# Editing an antibody Fv against a bacterial RNase H type-1 domain-containing protein

The target, an RNase H type-1 domain-containing protein: MTLKVFTDGGSKGNPGPSSIGIVFYLDNKIVFKHKESIGIATNNDAEYLALIKALQIINPKSQDPNKFKVPNFQDIKQIQFFSDSRLMVNQVNGLFKVKNGKIKEYILKIRVLEQEISLPIAYSHIPREENAEADKLVNLA

The starting Fv, numbered sequentially along each chain: VH: QITLKESGPTLVKPTQTLTLTCTVSGFSLSSREVHWIRQPPGKALEWLGVIDWEDIKAYNAAFMSRLTITKDNSKNQVVLTMNNMDPVDTATYYCARLGPGIQGFGYWGQGTLVTVSS VL: DIQMTQSPSSLSASVGDRVTITCKASQDVKFLLAWYQQKPGKAPKLLIYDGINRYTGVPDRFSGSGYGTDFTFTISSLQPEDIATYFCQQNKNYPYTFGQGTKLEIK

Computed backbone of the complex, before any changes:
Amino acid sequence: MTLKVFTDGGSKGNPGPSSIGIVFYLDNKIVFKHKESIGIATNNDAEYLALIKALQIINPKSQDPNKFKVPNFQDIKQIQFFSDSRLMVNQVNGLFKVKNGKIKEYILKIRVLEQEISLPIAYSHIPREENAEADKLVNLA
Amino acid sequence: QITLKESGPTLVKPTQTLTLTCTVSGFSLSSREVHWIRQPPGKALEWLGVIDWEDIKAYNAAFMSRLTITKDNSKNQVVLTMNNMDPVDTATYYCARLGPGIQGFGYWGQGTLVTVSS
Amino acid sequence: DIQMTQSPSSLSASVGDRVTITCKASQDVKFLLAWYQQKPGKAPKLLIYDGINRYTGVPDRFSGSGYGTDFTFTISSLQPEDIATYFCQQNKNYPYTFGQGTKLEIK
């Protein structure tokens, strides 16, 4: 079974008031949604923070007060993340060089969370229309 | 219904330029990517390149010096241009698209055989 | 470039047999691997994506497994209509690359 996770982040002003949206799917059914205001940030910061929060929600070792536990976690063989951010997906996949120190810190945190989760993880870039549920959460937050 | 269809010449001479058009229906090129893939007779498929909804292109380095992919969203057309054709470029040429929310080519054109010979 | 190597190159089996085809990537592709069926004169059809997931409308006799560099495609009970060539494909990195194919014939 594959856990599918759609993330989106957005900023009004870049930088400006920002929010994140995350949607989790099992067997093509939504099993959890998360939205959150994140204060003043850039679009790229919001995209990374959405991914990091999704990883924290999945991570059984996280001390995050968000109590959602992925149903049937023992049956999950792999996790696939989807984002409409070309920049973030290519940076996380190691296809683009990262020179920005803040982005390097985000990627380091992502790598730690990946090791703690201990399941195969992949990151895929998708068209914006395929990320509509996550985009809706960004707009509602 | 999502469709892709390749059209263009089926015979070109060595050194000539090939131009193939992929006409799409059932989706918008402003929100979807299209890939070009070819298959020489009896051989493996070869990925040639992609153009996406932001007009970002990627090419297979083996073909990059003579390959151009362009599109016209209003005409629902993606165009492959390949310069300096050689008999080894004889192949069936496909345009293809990823399936909805998946990382695999769920939609293919029927393909067009292009023969390169004198 | 990530090279994809399939085994065997051809295979002959009887209806009802379990058929197994393997695919090896030259580099780690995680689970970003697809399997296709191609019949003569036709475009490939996607069967399996992300290593293990059946594409819509694909019968449950078709399955995939593997992670990293070693992948397996299985037909649990071969049917007459399964005569085709089967290809693996990685979609982790551009250029996307395909295995050379396995021709499957019925005895």
């Amino acid at each position: 079974m594959t856990l599918k996770v759609f993330t989106d982040g957005g900023s009004k002003g870049n930088p400006g008031p920002s929010s994140i949206g995350i949607v989790f799917y099992l067997d093509n059914k939504i099993v959890f949604k998360h939205k959150e205001s994140i204060g003043i940030a850039t679009n790229n910061d919001a995209e990374y923070l959405a991914l990091i929060k999704a990883l924290q929600i999945i991570n059984p070792k996280s001390q995050d007060p968000n109590k959602f536990k992925v149903p049937n976690f023992q049956d999950i063989k792999q996790i696939q993340f989807f984002s409409d951010s070309r920049l973030m997906v290519n940076q996380v996949n190691g296809l683009f060089k990262v020179k920005n120190g803040k982005i390097k810190e985000y990627i380091l945190k992502i790598r730690v969370l990946e090791q703690e989760i201990s399941l195969p993880i992949a990151y895929s870039h998708i068209p914006r229309e395929e990320n509509a549920e996550a985009d809706k959460l960004v707009n509602l937050a | 219904q999502i469709t892709l269809k390749e059209s263009g010449p089926t015979l070109v001479k060595p050194t000539q330029t090939l131009t193939l058009t992929c006409t799409v229906s059932g989706f918008s090129l402003s929100s979807r990517e299209v890939h070009w893939i070819r298959q020489p007779p009896g051989k493996a498929l070869e990925w040639l390149g992609v153009i996406d909804w932001e007009d970002i292109k990627a090419y297979n380095a083996a073909f990059m010096s003579r390959l151009t992919i362009t599109k016209d969203n209003s005409k629902n057309q993606v165009v492959l241009t390949m310069n300096n054709m050689d008999p080894v470029d004889t192949a069936t040429y496909y345009c293809a698209r990823l399936g909805p929310g998946i990382q695999g080519f769920g939609y293919w054109g029927q393909g067009t055989l292009v023969t390169v010979s004198s | 470039d990530i090279q994809m190597t399939q085994s065997p190159s051809s295979l002959s089996a009887s209806v009802g047999d379990r058929v197994t085809i393997t695919c090896k990537a030259s580099q780690d592709v995680k689970f970003l691997l697809a399997w296709y069926q191609q019949k003569p004169g036709k475009a490939p059809k996607l069967l399996i994506y992300d290593g293990i997931n059946r594409y819509t409308g694909v019968p449950d006799r078709f399955s995939g497994s593997g992670y990293g560099t070693d992948f397996t495609f299985t037909i649990s009970s071969l049917q007459p209509e399964d005569i085709a060539t089967y290809f693996c494909q990685q979609n982790k990195n551009y250029p996307y690359t395909f295995g050379q194919g396995t021709k499957l014939e019925i005895k």

All structures and outcomes here were computed rather than measured, and real binding may differ.

## The heavy-chain loops facing target H125 to E129

The first mutant combined heavy-chain S31->P and W53->V, and its predicted hold on the target was far looser. In the parent sequence, S31 hydrogen-bonded to target E129, while W53 lay against target H125, I126 and P127. Proline has no hydroxyl, and valine covers much less surface than tryptophan. Either loss could have mattered, but the mutant could not be placed reliably on the target.

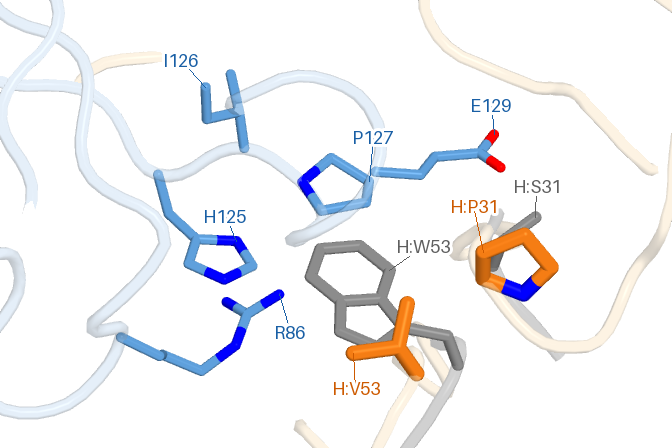
Heavy-chain S31->P and W53->V near target H125, I126, P127 and E129, with old side chains gray, new ones orange and target residues blue. Only one of the repeated predictions is pictured each time, with dashes for its possible hydrogen bonds; a bond that most other predictions lack is treated as absent in the text.

With heavy-chain E33->L and W53->I, predicted affinity worsened sharply. E33 had only grazed target P127, so the broader contact made by W53 seemed the likelier loss. Isoleucine is hydrophobic but has no flat ring to lay against a proline. No trustworthy complex emerged to check that reading.

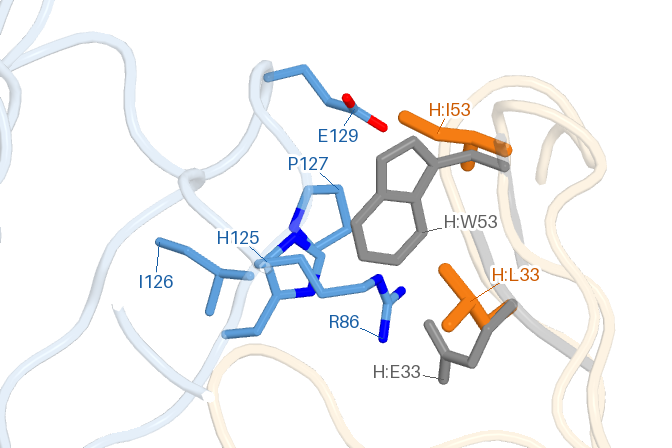
Heavy-chain E33->L and W53->I beside target H125, I126 and P127.

## The light-chain loops and the target's strands

Owing to heavy-chain S31->Y and light-chain N53->Y, the modelled complex weakened greatly. The original residues had hydrogen-bonded to target E129 and T2, respectively. Tyrosine may have been too bulky for one or both of these small polar sites, though the mutant's position was too uncertain to tell.

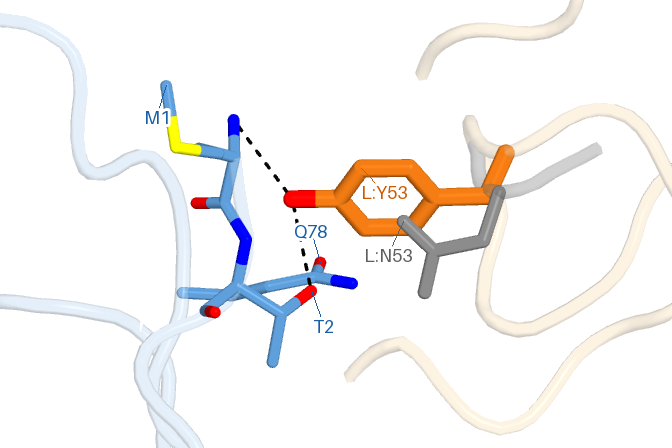
Light-chain N53->Y with target M1, T2 and Q78.

The mutant with heavy-chain W53->R and light-chain D50->H had far lower predicted affinity than the parent sequence. Besides the tryptophan, it replaced an aspartate that had made a backbone hydrogen bond with target Q78 and another hydrogen bond with Q80. Arginine also brought positive charge into the loop facing target R86, where it may have been repelled. The new contacts could not be established.

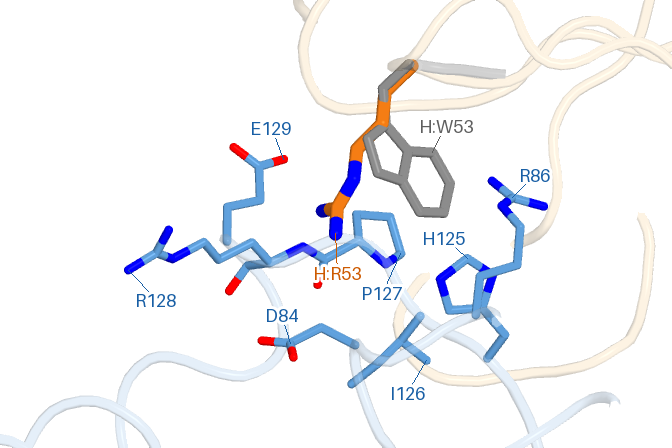
Heavy-chain W53->R, overlaid on the parent's pose, near target R86 and H125 to E129.

The next edits were heavy-chain Q103->G and light-chain F31->N, and the expected hold was much looser. Q103 had rested against target S124, and F31 had spread across target Q78 to Q80 and P120 to A122. No dependable binding mode was found. Trading that broad aromatic contact for a small amide was a plausible cause, although the glycine could also have made CDR-H3 too flexible.

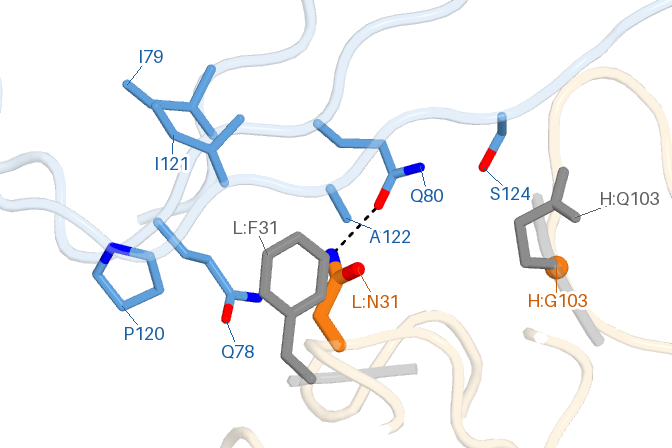
Light-chain F31->N and heavy-chain Q103->G with target Q78 to Q80, P120 to A122 and S124.

With heavy-chain S31->D and light-chain N53->D, predicted affinity improved greatly, and both edits entered the parent sequence. Light-chain D53 kept the hydrogen bond to target T2. Heavy-chain D31 still touched target E129, but lost its hydrogen bond and put like charges close together. These contacts did not explain the gain. Attraction between D53 and the nearby target K4 was one possibility, but neither edit was tested alone.

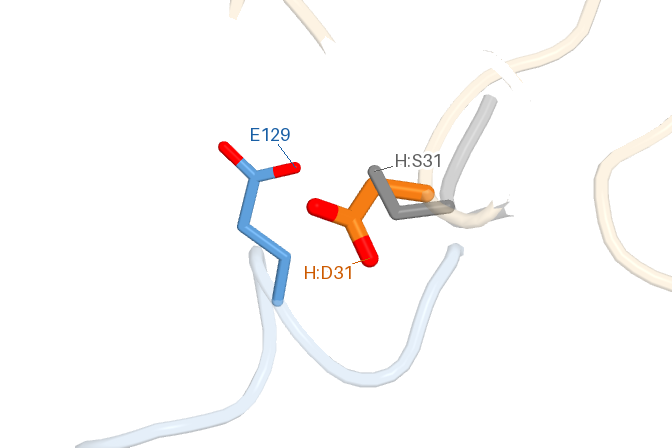
Heavy-chain S31->D beside target E129.

## CDR-H3 and the surface around target K4

After heavy-chain I102->Y and light-chain Y49->A, the modelled complex stayed about as strong, and the edits were not kept. I102 had brushed target K4, and the larger tyrosine merely brushed K4 and N28. Alanine removed the hydrogen bond from Y49 to K4, and light-chain F31 lost touch with target I79.

In exchange, target K4 gained a salt bridge with light-chain D53 and a backbone hydrogen bond with heavy-chain G101, while heavy-chain R32 settled against target E130. The gains and losses may have cancelled.

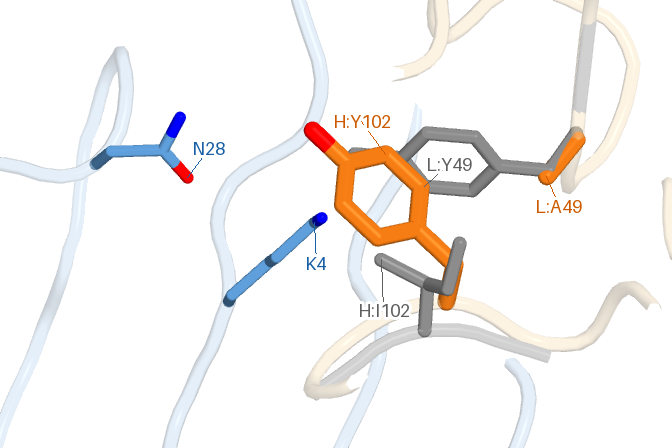
Heavy-chain I102->Y and light-chain Y49->A near target K4 and N28.

The mutant carrying heavy-chain G101->M and I102->G had higher predicted affinity and became the parent sequence. G101 had offered only a backbone hydrogen bond to target E130. M101 kept it, added another to target K4, and laid its side chain against K4, F6 and Y25. G102 lightly touched target Q80 and F82.

Flexible, nonpolar methionine suits a surface of aromatic rings and a lysine's hydrocarbon stem, and the neighbouring glycine may have helped it get there. Together they apparently outweighed losing the heavy-chain Q103 contact with target S124 and the light-chain Y49 hydrogen bond to K4.

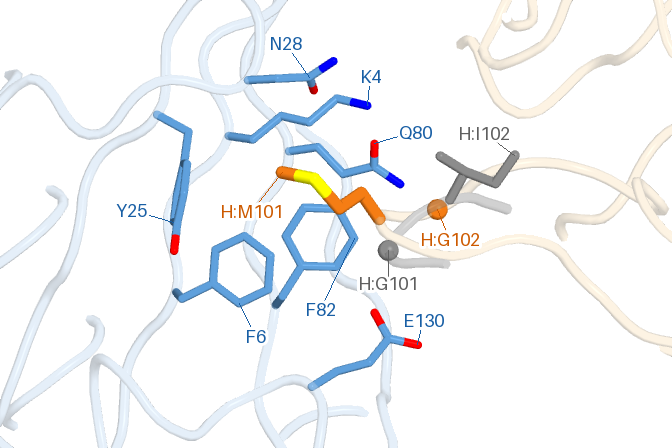
Heavy-chain G101->M and I102->G with target K4, F6, Y25, Q80, F82 and E130.

Heavy-chain W53->D and M101->F made the predicted hold far looser. Where tryptophan had covered target H125 to P127, aspartate scarcely reached P127, and heavy-chain I56 came away from target R86. F101 retained target F6 and the backbone bond to E130, but lost K4 and Y25. The rigid ring seemed to fit this surface less well than methionine, though both edited sites shed contacts and either could have driven the result.

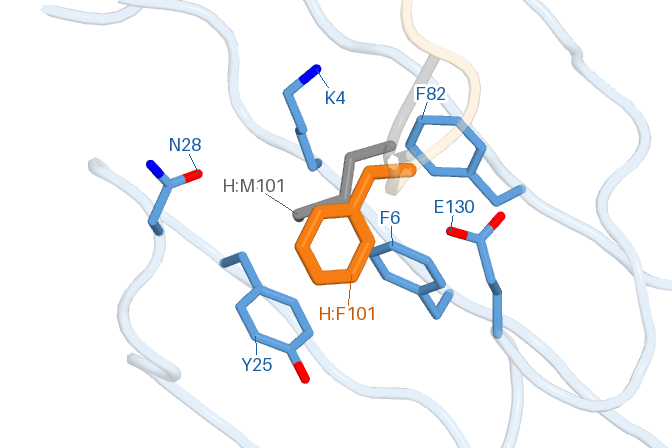
Heavy-chain M101->F among target K4, F6, Y25 and E130.

## The patches around target R86, P127 and Q78

With heavy-chain D52->P and light-chain I52->D, computed affinity worsened severely. Heavy-chain D52 had formed a salt bridge with target R86, and light-chain I52 had leaned on target Q78. Proline removed the charge and may have distorted CDR-H2, while aspartate put a charge where a nonpolar side chain had been. Without a credible arrangement for the mutant, both remained conjectures.

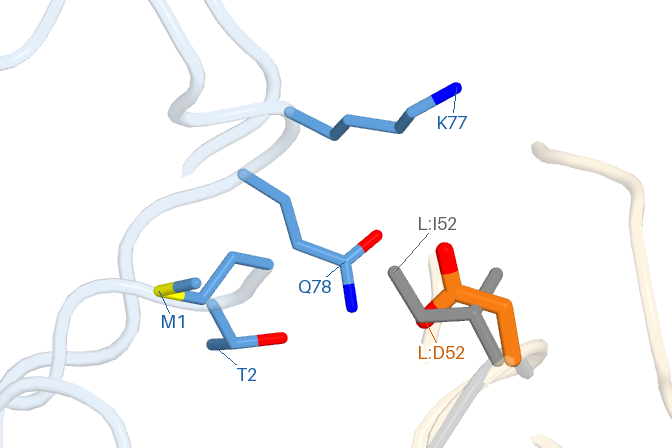
Light-chain I52->D, overlaid on the parent's pose, near target K77 and Q78.

Owing to heavy-chain W53->M and M101->V, the complex was predicted to weaken greatly. Its geometry was left unresolved. Methionine probably could not reproduce the tryptophan's flat face over target H125 to P127, and short, branched valine probably lacked the reach to span target K4, F6 and Y25.

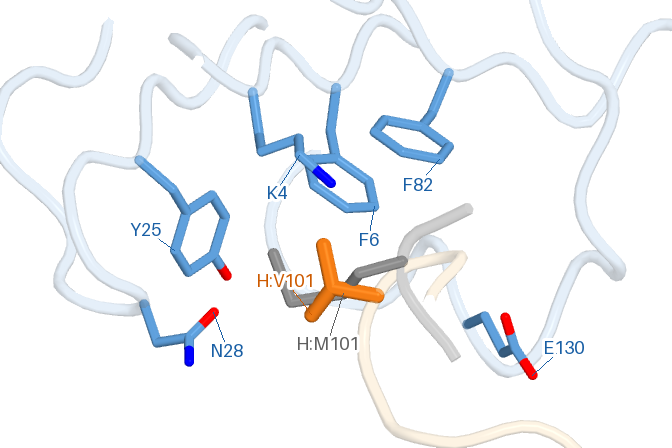
Heavy-chain M101->V with target K4, F6 and Y25.

The mutant with light-chain K30->S and F31->L had much lower expected affinity than the parent sequence. S30 hydrogen-bonded to the backbone of target I121, which K30 had only skimmed. L31, however, kept just Q78 and A122 from the phenylalanine's wide footprint on the target.

Elsewhere, heavy-chain M101 left target K4 and Y25 and picked up F82, while light-chain Y49 regained its bond to K4. The added hydrogen bonds apparently could not make up for the lost packing.

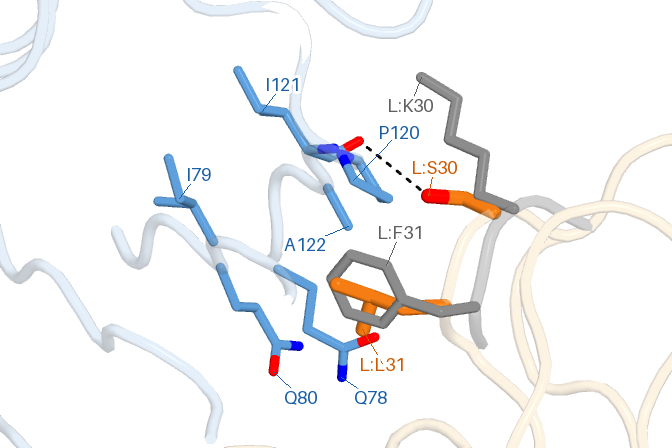
Light-chain K30->S and F31->L against target Q78 to Q80 and P120 to A122.

## CDR-H2 and the edges of the interface

The edits heavy-chain I56->P and light-chain D53->R left the predicted hold far looser. I56 had rested on target R86, and D53 had hydrogen-bonded to target T2. Proline could have strained CDR-H2, and arginine placed a long, positive side chain near target K4. The complex was too uncertain to show whether either caused trouble.

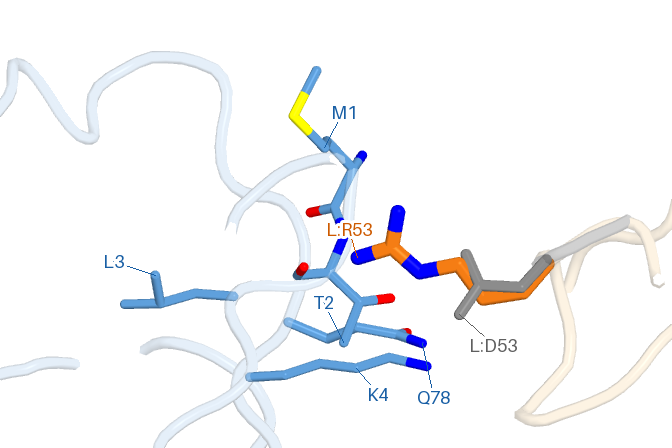
Light-chain D53->R, overlaid on the parent's pose, near target M1 to K4 and Q78.

With heavy-chain I56->V and K57->I, predicted affinity improved, and this mutant became the parent sequence. V56 preserved the contact with target R86, and position 57 had no lasting contact before or after, so the contacts did not account for the gain. A beta-branched residue at 57 might have steadied the local backbone.

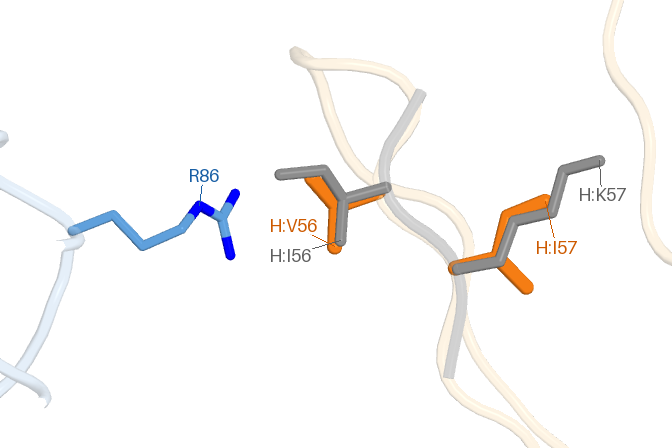
Heavy-chain I56->V and K57->I near target R86.

After heavy-chain A58->N and light-chain N93->G, the modelled complex held about as well as before, and the parent sequence was retained. Neither position consistently touched the target in either form, which fitted the neutral result.

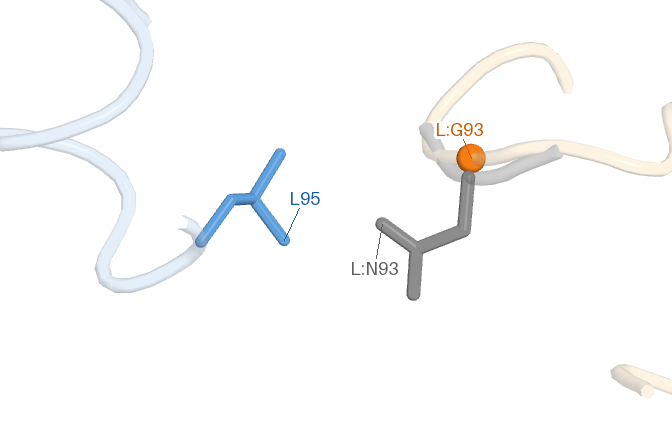
Light-chain N93->G, shown with target L95.

## What this target wants from a binder

The best design carried heavy-chain S31->D, I56->V, K57->I, G101->M and I102->G, plus light-chain N53->D. It was predicted to bind far better than the starting Fv, with a confidently modelled interface.

Its sequence: VH: QITLKESGPTLVKPTQTLTLTCTVSGFSLSDREVHWIRQPPGKALEWLGVIDWEDVIAYNAAFMSRLTITKDNSKNQVVLTMNNMDPVDTATYYCARLGPMGQGFGYWGQGTLVTVSS VL: DIQMTQSPSSLSASVGDRVTITCKASQDVKFLLAWYQQKPGKAPKLLIYDGIDRYTGVPDRFSGSGYGTDFTFTISSLQPEDIATYFCQQNKNYPYTFGQGTKLEIK

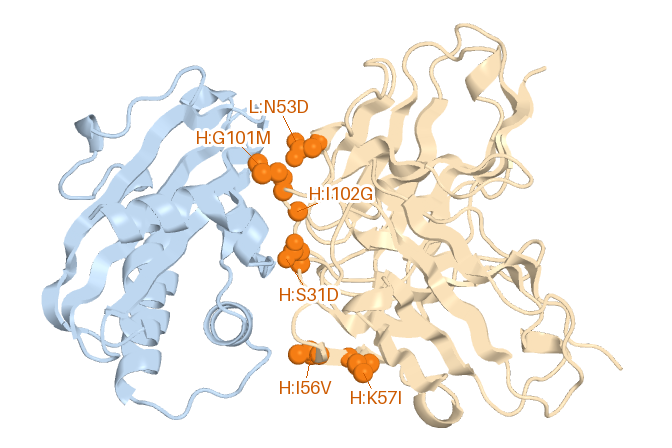
The whole final complex, with the target pale blue, the binder pale orange and side chains that differ from the start as orange spheres.

Every mutant carried a pair of edits, so preferences at single positions remained inferences. The predictions favored aromatic anchors: heavy-chain W53 over target H125 to P127, and light-chain F31 across target Q78 to Q80 and P120 to A122. They also favored a long, flexible nonpolar residue against target K4, F6 and Y25, supplied by heavy-chain M101 with G102 beside it.

Around these, the favored design mostly matched the target's charges. Heavy-chain D52 and E54 paired with target R86, with V56 alongside, and heavy-chain R32 paired with target E130. Light-chain D50 and D53 both formed salt bridges with target K4. Heavy-chain D31 beside target E129 was the unexplained exception.

The predictions argued against replacing either aromatic anchor, even with another hydrophobic residue. They also disfavored mutants with phenylalanine or valine at heavy-chain 101, tyrosine or arginine at light-chain 53, or proline at the contacting heavy-chain positions 31, 52 and 56.